Designing a nanobody against a NIPSNAP family protein

The target is a NIPSNAP family protein from Pseudomonas gingeri, or possibly one domain of it. Its site is a mostly helical surface, with hydrophobic side chains bordered by charged ones.

Target sequence: MITCHVKYVIDPYQLADFEAYSRAWIRIVERLGGTHHGYFLPSEGASNIAYCLFSFASLADYESYRHIALTDPESAALVASVMEKKFILSYERSFMRPLLP

Starting nanobody: EVQLQASGGGLVQAGGSLRLSCAASGSITKGYIMAWYRQSPGKERELVAKSFQKVTDYADSVKGRFTISNDAAKNTVDLQMNSLKPEDTAVYYCNAENPFLPGNSPGGDDVWGQGTQVTVSS

The predicted pose of the binder on its target:
């Protein structure tokens, strides 16, 4: 099993747009064969940093997911929304081995 | 396999126009973020324009002068460059980015075309 960790630098004045984006991605990842572990939004501390985690059984399954996502209309709408509204300033993606209970 | 073929570079006088074209294999222009970058000698490669579906974005230095257009029927992404300045002299590169795995993937999802030289004379 492989886990994708994403750190987002977001616009703190557009948190509502980021939340809608995040809720949609939770549904899309689950629909496309992944397990979403959730988004973690600003609460105390930095106002502009968020994280998410999602997993696939293998890197091959992750590769299949991203090919399907390229033609998925809901995924495309989210990409267009970020490009238009710019509520995500940058992000870092890392692939990790999960150690879960 | 995704491949990009850039063309249309050349020598042009200041104030002139030039149109760059990037032909892509497959249906890449529907699912990828298409972009033009440029690099002048001694400088880092910089974004010029990007397009995804009907959404476009431009570097401040080219707004109002350059237009990116995506033609899904021809599977091409063009950059119309008007009111050219000597500062626009650079090698121009087209790029396709998978929005779901941008950069640094071991399998390499970013695709770069070969550069095309644009030279703007005074």
């Amino acid at each position: 099993m492989i886990t994708c960790h994403v750190k987002y630098v977001i616009d703190p004045y557009q948190l509502a747009d980021f939340e809608a984006y995040s809720r949609a991605w939770i549904r899309i990842v689950e629909r496309l064969g992944g397990t979403h572990h959730g988004y973690f939004l600003p609460s105390e501390g930095a106002s502009n940093i968020a994280y998410c985690l999602f997993s696939f059984a293998s890197l091959a399954d992750y590769e299949s997911y991203r090919h399907i996502a390229l033609t998925d209309p809901e995924s495309a709408a989210l990409v267009a929304s970020v490009m238009e509204k710019k509520f995500i300033l940058s992000y870092e993606r890392s692939f990790m081995r999960p150690l879960l209970p | 396999e995704v491949q990009l073929q850039a063309s249309g570079g050349g020598l042009v006088q200041a104030g002139g126009s030039l149109r760059l074209s990037c032909a892509a294999s497959g249906s890449i222009t529907k699912g990828y973020i298409m972009a033009w970058y440029r690099q002048s000698p001694g400088k880092e490669r910089e974004l010029v324009a990007k397009s995804f579906q009907k959404v476009t974005d431009y570097a401040d230095s080219v707004k109002g002068r350059f237009t990116i257009s995506n033609d899904a029927a021809k599977n091409t992404v063009d950059l119309q460059m008007n009111s050219l300045k000597p500062e626009d002299t650079a090698v121009y590169y087209c790029n396709a980015e998978n929005p779901f795995l941008p950069g640094n993937s071991p399998g390499g999802d970013d695709v770069w075309g070969q550069g095309t030289q644009v030279t703007v004379s005074s």

All structures, and all verdicts on whether a change strengthens or weakens binding, are computed rather than measured. Numbering is sequential along each chain, not by an antibody scheme.

Initially, the binder's CDR1 loop meets target Leu70, Val79 and Met83, CDR2 covers the stretch from Ala76 to Lys86, and CDR3 reaches Trp25, Arg66, Arg93 and their surroundings. Each trial modifies the reference, the best design so far. Replaced residues always belong to the binder, and the residues they touch belong to the target.

Trial 1. Problem: What follows from Phe52 to Tyr, Leu101 to Asn, Asn104 to Ser and Ser105 to Gly? Phe52 lies against target Ala76, Val79, Ala80 and Met83, Leu101 meets Tyr62 and Arg66, and the other two lack steady contacts. Solution: The variant is a better predicted binder and becomes the reference. Tyr52 covers the same hydrophobic patch, Asn101 only grazes Tyr62, Arg66, Arg93 and Phe95, Ser104 brushes Arg93, and Gly105 stays free. These contacts do not readily explain the gain.

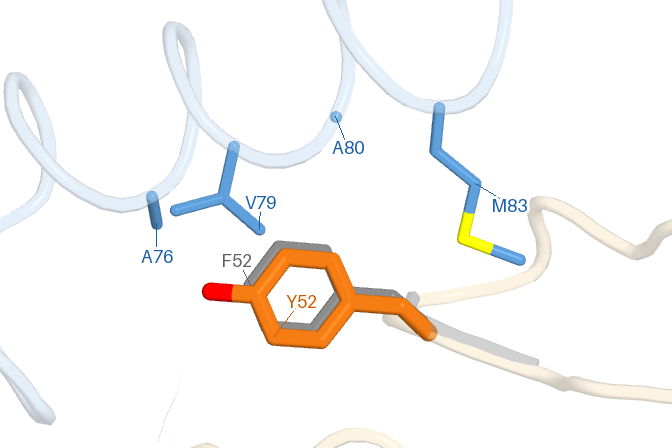
Phe52 to Tyr, with the old side chain gray, the new one orange, and target Ala76, Val79, Ala80 and Met83 blue. Dashes in these pictures mark polar contacts in a single prediction; only those that persist from model to model count as bonds in the text.

Trial 2. Problem: What if Gly31 to Leu accompanies two reversals, Tyr52 to Phe and Asn101 to Leu? Gly31 grazes target Leu70, Tyr52 covers the patch around Val79, and Asn101 makes only light contacts. Solution: The combination is predicted to bind more weakly. Leu31 still only grazes Leu70, Phe52 keeps the same partners, and Leu101 rests on Arg66. The reversals may undo part of the earlier gain, though neither is tested alone.

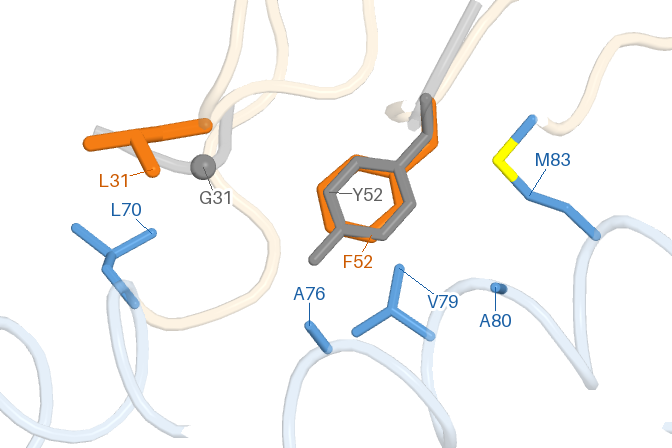
Tyr52 to Phe and Gly31 to Leu, beside target Leu70, Ala76, Val79, Ala80 and Met83.

Trial 3. Problem: How do Tyr32 to Asn, Lys50 to Thr, Asn101 to Gly and Asp109 to Glu fare? Tyr32 touches target Leu70, Lys50 touches Met83, Asn101 skims the surface near Tyr62, and Asp109 forms a salt bridge with Arg66. Solution: They are strongly disfavored by the calculation, which finds no reliable binding arrangement. Shorter side chains at 32 and 50 may sacrifice packing, while glutamate keeps the charge but could misalign the salt bridge.

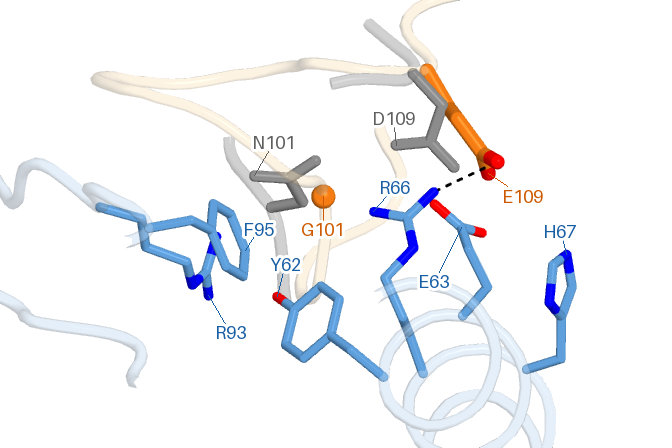
Asn101 to Gly and Asp109 to Glu, with target residues including Tyr62, Arg66 and Arg93.

Trial 4. Problem: What comes of Pro99 to Trp, Phe100 to Asp and Asp109 to Thr? Pro99 touches target Val79, and Asp109 pairs with Arg66. Phe100 nestles among Trp25, Arg66, Ala69, Leu70, Ser75 and Val79, with a backbone hydrogen bond to Tyr62. Solution: This is a far poorer predicted binder, and its placement is uncertain. Putting a charge into a largely hydrophobic pocket is probably costly, as is removing the acidic partner of Arg66.

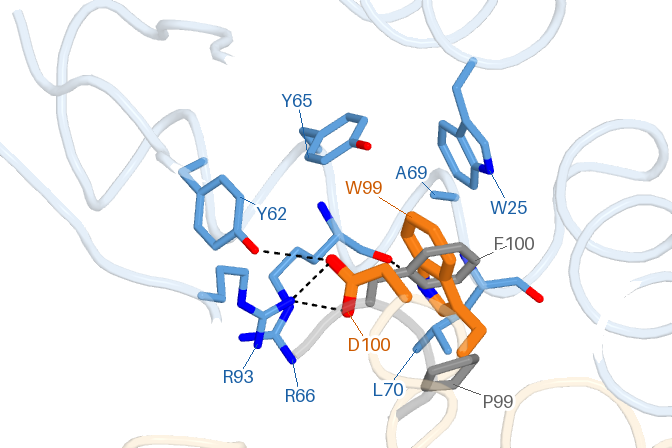
Phe100 to Asp and Pro99 to Trp, near target Trp25, Tyr62, Arg66, Ala69 and Leu70.

Trial 5. Problem: What is the effect of Ser51 to Tyr, Val55 to Ala and Pro102 to Ala? Val55 sits against target Met83 and Glu84, while Ser51 brushes Met83 and Pro102 brushes Arg93. Solution: The set is predicted to impair binding severely. No dependable complex emerges, but crowding at 51, reduced packing at 55 and a loop loosened by losing proline are all plausible causes.

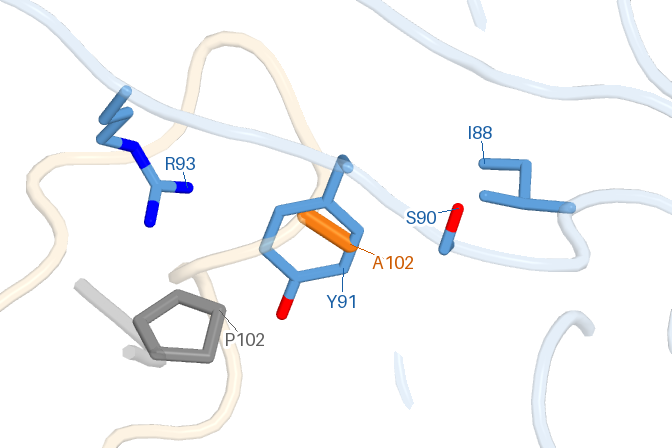
Pro102 to Ala, laid onto the reference pose, with target Ile88, Ser90, Tyr91 and Arg93.

Trial 6. Problem: How does the site respond to Val55 to Leu, Phe100 to Trp and Pro102 to Phe? Val55 meets target Met83 and Glu84, Phe100 occupies the Trp25 pocket, and Pro102 grazes Arg93. Solution: The variant is predicted to bind more weakly. Leu55 adds Ala80, Trp100 stays in the pocket, and Phe102 reaches Val82, Ile88 and Tyr91. However, the binder shifts, parting its Asn98 from target Leu70 and its Asp109 from Arg66. The extra bulk apparently costs more than the new contacts return.

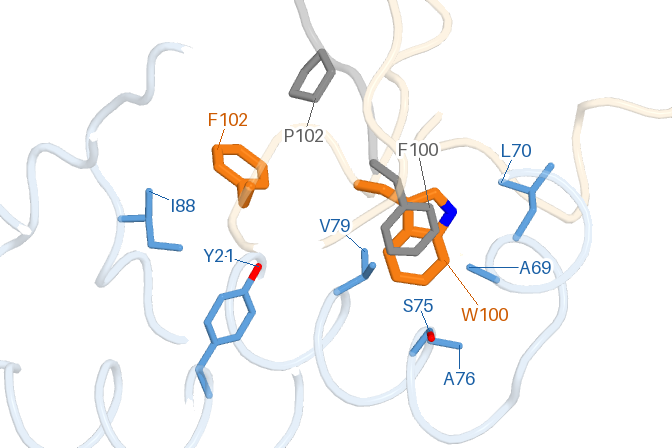
Phe100 to Trp and Pro102 to Phe, with target residues including Ala69, Leu70, Val79 and Ile88.

Trial 7. Problem: What happens with Thr56 to Ser, Asn98 to Gly, Phe100 to Val and Asn101 to Leu? Asn98 rests on target Leu70 and Phe100 fills its pocket, while Thr56 brushes Met83 and Asn101 skims the Tyr62 region. Solution: The replacements are predicted to be highly damaging, leaving the binder without a well-defined position. Valine is hydrophobic but may be too short to span the pocket, and glycine may slacken the loop.

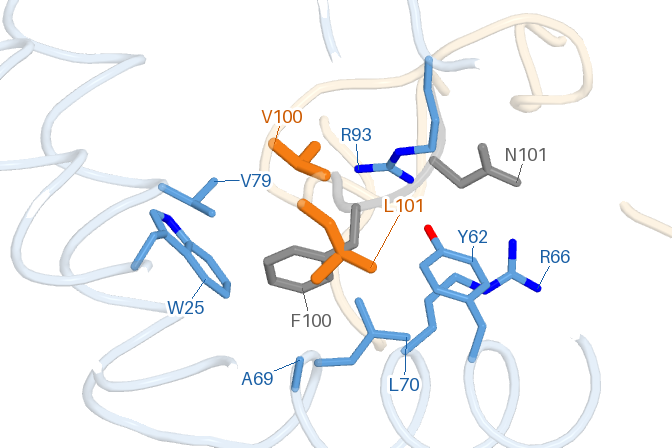
Phe100 to Val and Asn101 to Leu, near target Trp25, Tyr62, Arg66, Leu70 and Val79.

Trial 8. Problem: Where do Tyr52 to His, Asn101 to Leu and Gly107 to Lys lead? Tyr52 covers target Ala76, Val79, Ala80 and Met83, Asn101 touches lightly, and Gly107 has no steady partner. Solution: The result is a much poorer predicted binder, with no trustworthy model of its contacts. The smaller, more polar histidine may suit the hydrophobic patch badly, although the other replacements could contribute.

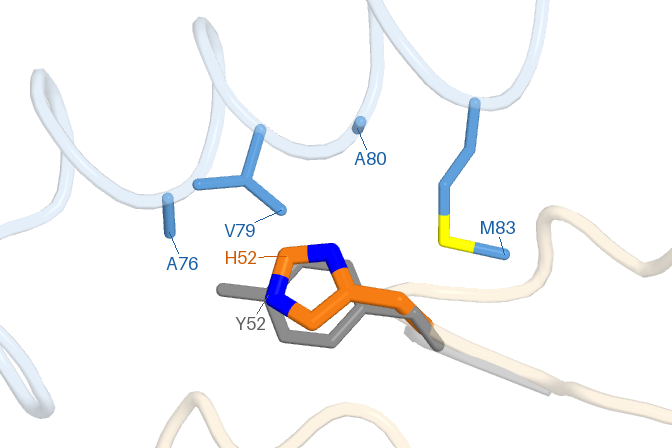
Tyr52 to His, facing target Ala76, Val79, Ala80 and Met83.

Trial 9. Problem: What do Gly31 to Leu and Gln53 to His bring? The old residues scarcely reach target Leu70 and Ala76, respectively. Solution: The pair is predicted to improve binding and enters the reference. Leu31 now lies against Leu70 and Thr71, and His53 against Ala76, although binder Ile33 loosens from Val79. Firmer packing at two marginal positions probably explains the gain. Leu31 also appeared in trial 2, so either its value depends on context or the accompanying replacements decide the outcome.

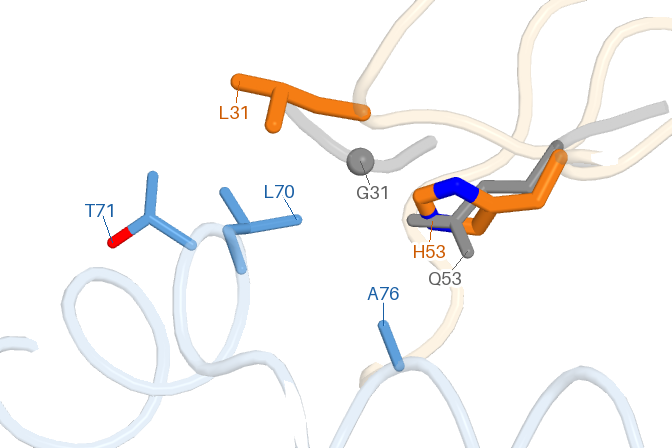
Gly31 to Leu and Gln53 to His, with target Leu70, Thr71 and Ala76.

Trial 10. Problem: How do His53 to Met and Pro99 to Arg compare with this reference? His53 touches target Ala76, and Pro99 touches Leu70 and Val79. Solution: The variant is predicted to bind far more weakly. Met53 retains Ala76, but Arg99 only skims Val79 and Tyr91, and the binder moves, pulling its Phe100 off Trp25, Arg66 and Ala69. Proline may normally hold that neighboring ring in place.

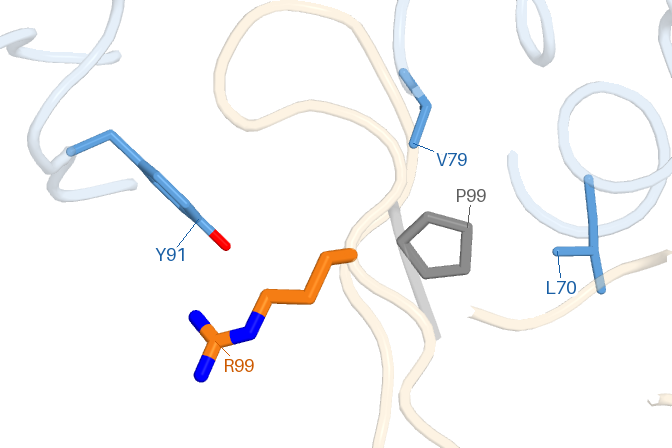
Pro99 to Arg, beside target Leu70, Val79 and Tyr91.

Trial 11. Problem: What results from Lys50 to Thr, Phe100 to Leu and Pro102 to Lys? Lys50 meets target Met83, Phe100 fills the pocket, and Pro102 now rests on Tyr91. Solution: The set is disfavored by the calculation. Thr50 hardly reaches Met83, and Leu100 keeps only Trp25 and Ala69 as packing partners. The shifted binder gains contacts, including those of Lys102 with Val79, Met83 and Tyr91, but these seemingly cannot offset a less completely filled pocket.

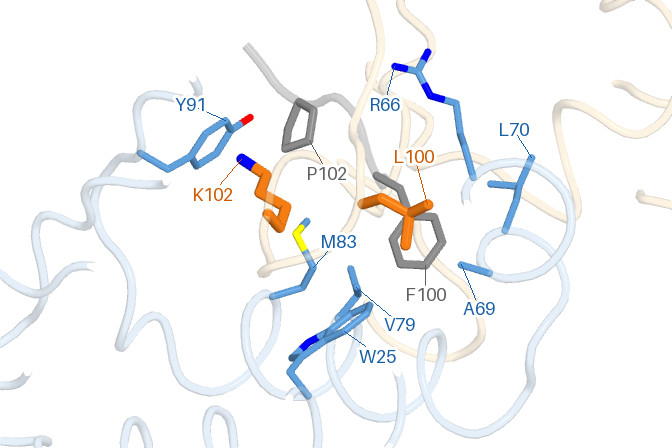
Phe100 to Leu and Pro102 to Lys, near target Trp25, Ala69, Val79, Met83 and Tyr91.

Trial 12. Problem: What about Val55 to Arg and Asp57 to Tyr? Val55 lies against target Met83 and Glu84, and Asp57 forms a salt bridge with Lys86. Solution: The pair is predicted to impair binding greatly, and no convincing complex is found. Arginine could in principle pair with Glu84, but losing valine's compact fit and the existing salt bridge probably matters more.

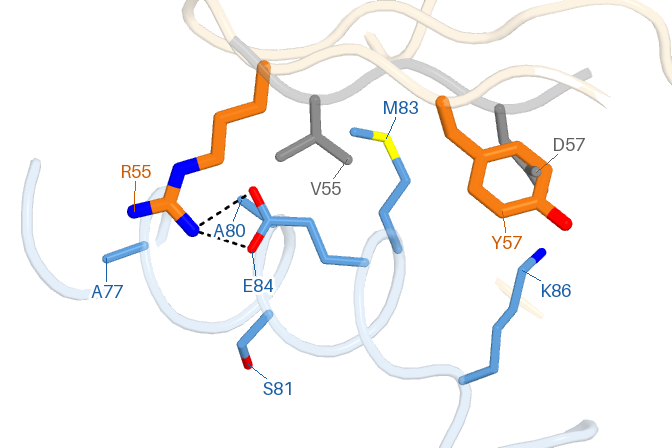
Val55 to Arg and Asp57 to Tyr, near target Ala80, Met83, Glu84 and Lys86.

Trial 13. Problem: How do Tyr52 to Trp, Phe100 to Trp, Asn101 to Ile and Pro102 to Phe perform? Tyr52 and Phe100 both contact target Val79 and its neighbors, Asn101 now hydrogen-bonds to Arg93, and Pro102 meets Tyr91. Solution: They are heavily disfavored by the calculation, and the binding geometry is unresolved. Three larger rings may overcrowd the interface, and isoleucine's side chain cannot hydrogen-bond.

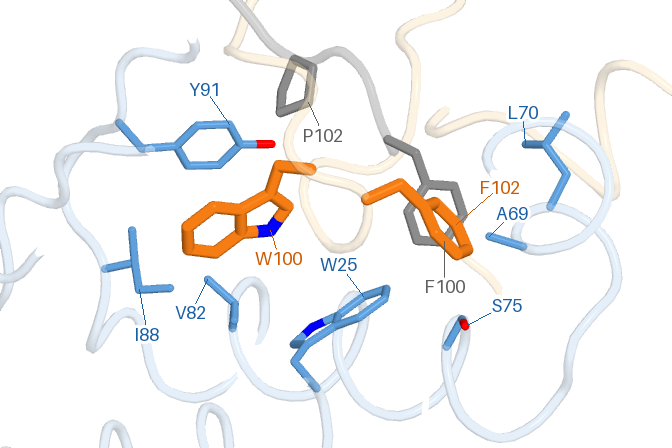
Phe100 to Trp and Pro102 to Phe, laid onto the reference pose, near target Trp25, Leu70, Ile88 and Tyr91.

Trial 14. Problem: What changes with Asp57 to Leu and Asn98 to Gly? Asp57 pairs with target Lys86, while Asn98 lightly touches Arg66 and Leu70. Solution: This is a far poorer predicted binder. It sits differently on the target, with Leu57 against Met83 and Glu84 and Gly98 lacking steady contacts. As in trial 12, the lost salt bridge is a likely factor, though a more flexible CDR3 could share the blame.

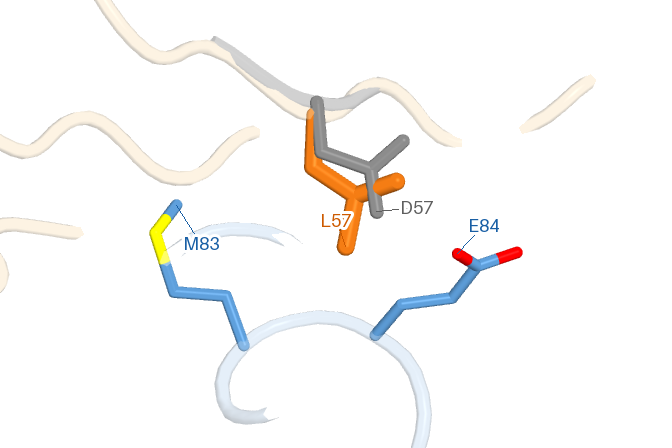
Asp57 to Leu, with the old binder laid onto the new pose beside target Met83 and Glu84.

Trial 15. Problem: What do Val55 to Asp and Phe100 to Arg do? Val55 touches target Met83 and Glu84, and Phe100 sits in the Trp25 pocket. Solution: They are predicted to be very damaging, and the binder cannot be placed reliably. Aspartate may repel Glu84, while arginine would bring a charge into mostly nonpolar surroundings.

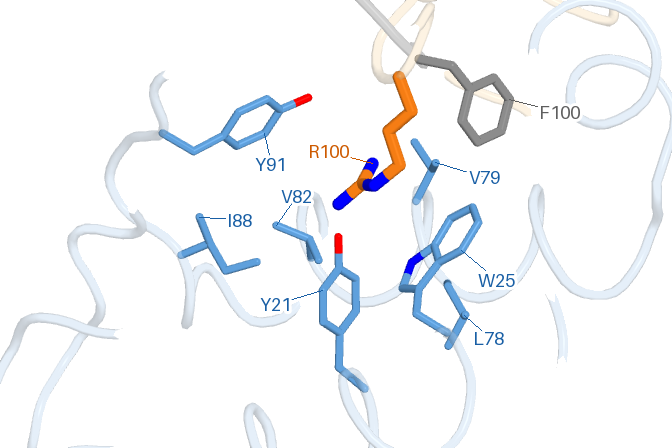
Phe100 to Arg, laid onto the reference pose, near target Tyr21, Trp25, Val79 and Tyr91.

Trial 16. Problem: How do Thr29 to Val, Lys30 to Gly and Ile33 to Phe affect the design? The first two have no steady partners, and Ile33 just grazes target Val79. Solution: The variant is predicted to bind more tightly and becomes the reference. Phe33 lies against Val79 and Met83, while binder Val55 gains Ala80 and Tyr52 gives up Met83. Since positions 29 and 30 remain free, the ring's greater reach is the likeliest cause, though it is not tested alone.

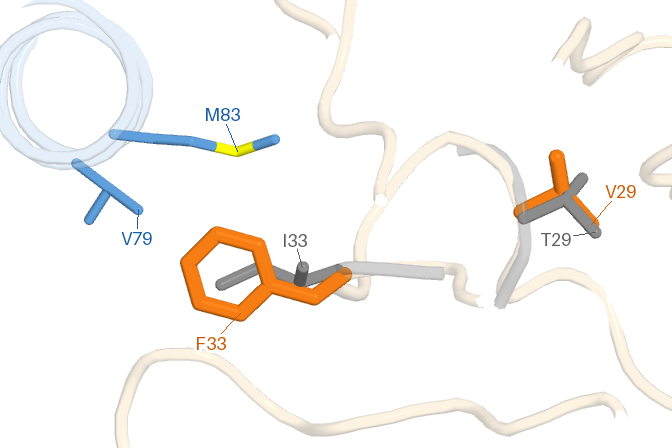
Ile33 to Phe and Thr29 to Val, with target Val79 and Met83.

The best design overall comes from trial 16 and carries the replacements of trials 1, 9 and 16. It is a far better predicted binder than the start, and its interface is modelled with moderate confidence.

Final sequence: EVQLQASGGGLVQAGGSLRLSCAASGSIVGLYFMAWYRQSPGKERELVAKSYHKVTDYADSVKGRFTISNDAAKNTVDLQMNSLKPEDTAVYYCNAENPFNPGSGPGGDDVWGQGTQVTVSS

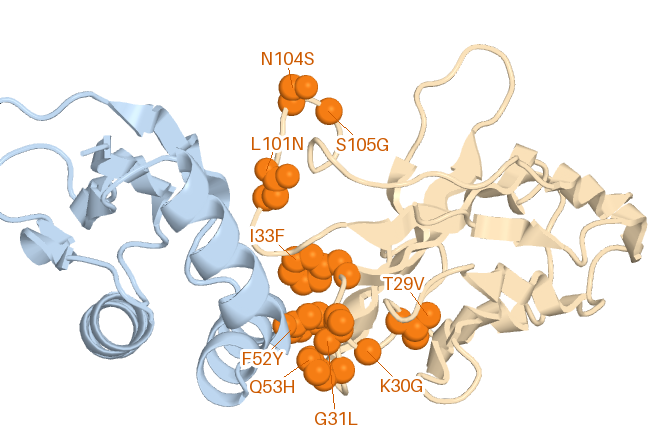
The final complex, with the target pale blue, the binder pale orange, and side chains that differ from the start as orange spheres.

The predictions favor a binder that closely covers the target's hydrophobic helical surface. Binder Phe100 fills the pocket lined by target Trp25, Ala69, Leu70 and Val79, with rigid Pro99 beside it. Aromatic Phe33 and Tyr52 share the stretch from Ala76 to Met83, supported by Lys50, His53 and compact Val55, while Leu31 and Tyr32 cover Leu70. An acidic side chain at binder position 57 complements target Lys86.

The predictions argue against putting charges at binder positions 55, 99 or 100, resizing Phe100, crowding CDR3 with larger rings, and giving up its Pro99 and Pro102 or the Asp57 salt bridge. Because the replacements came in groups, each preference is an inference. Overall, the calculations favor firming up loose contacts around the existing fit over gaining new ones that displace the binder.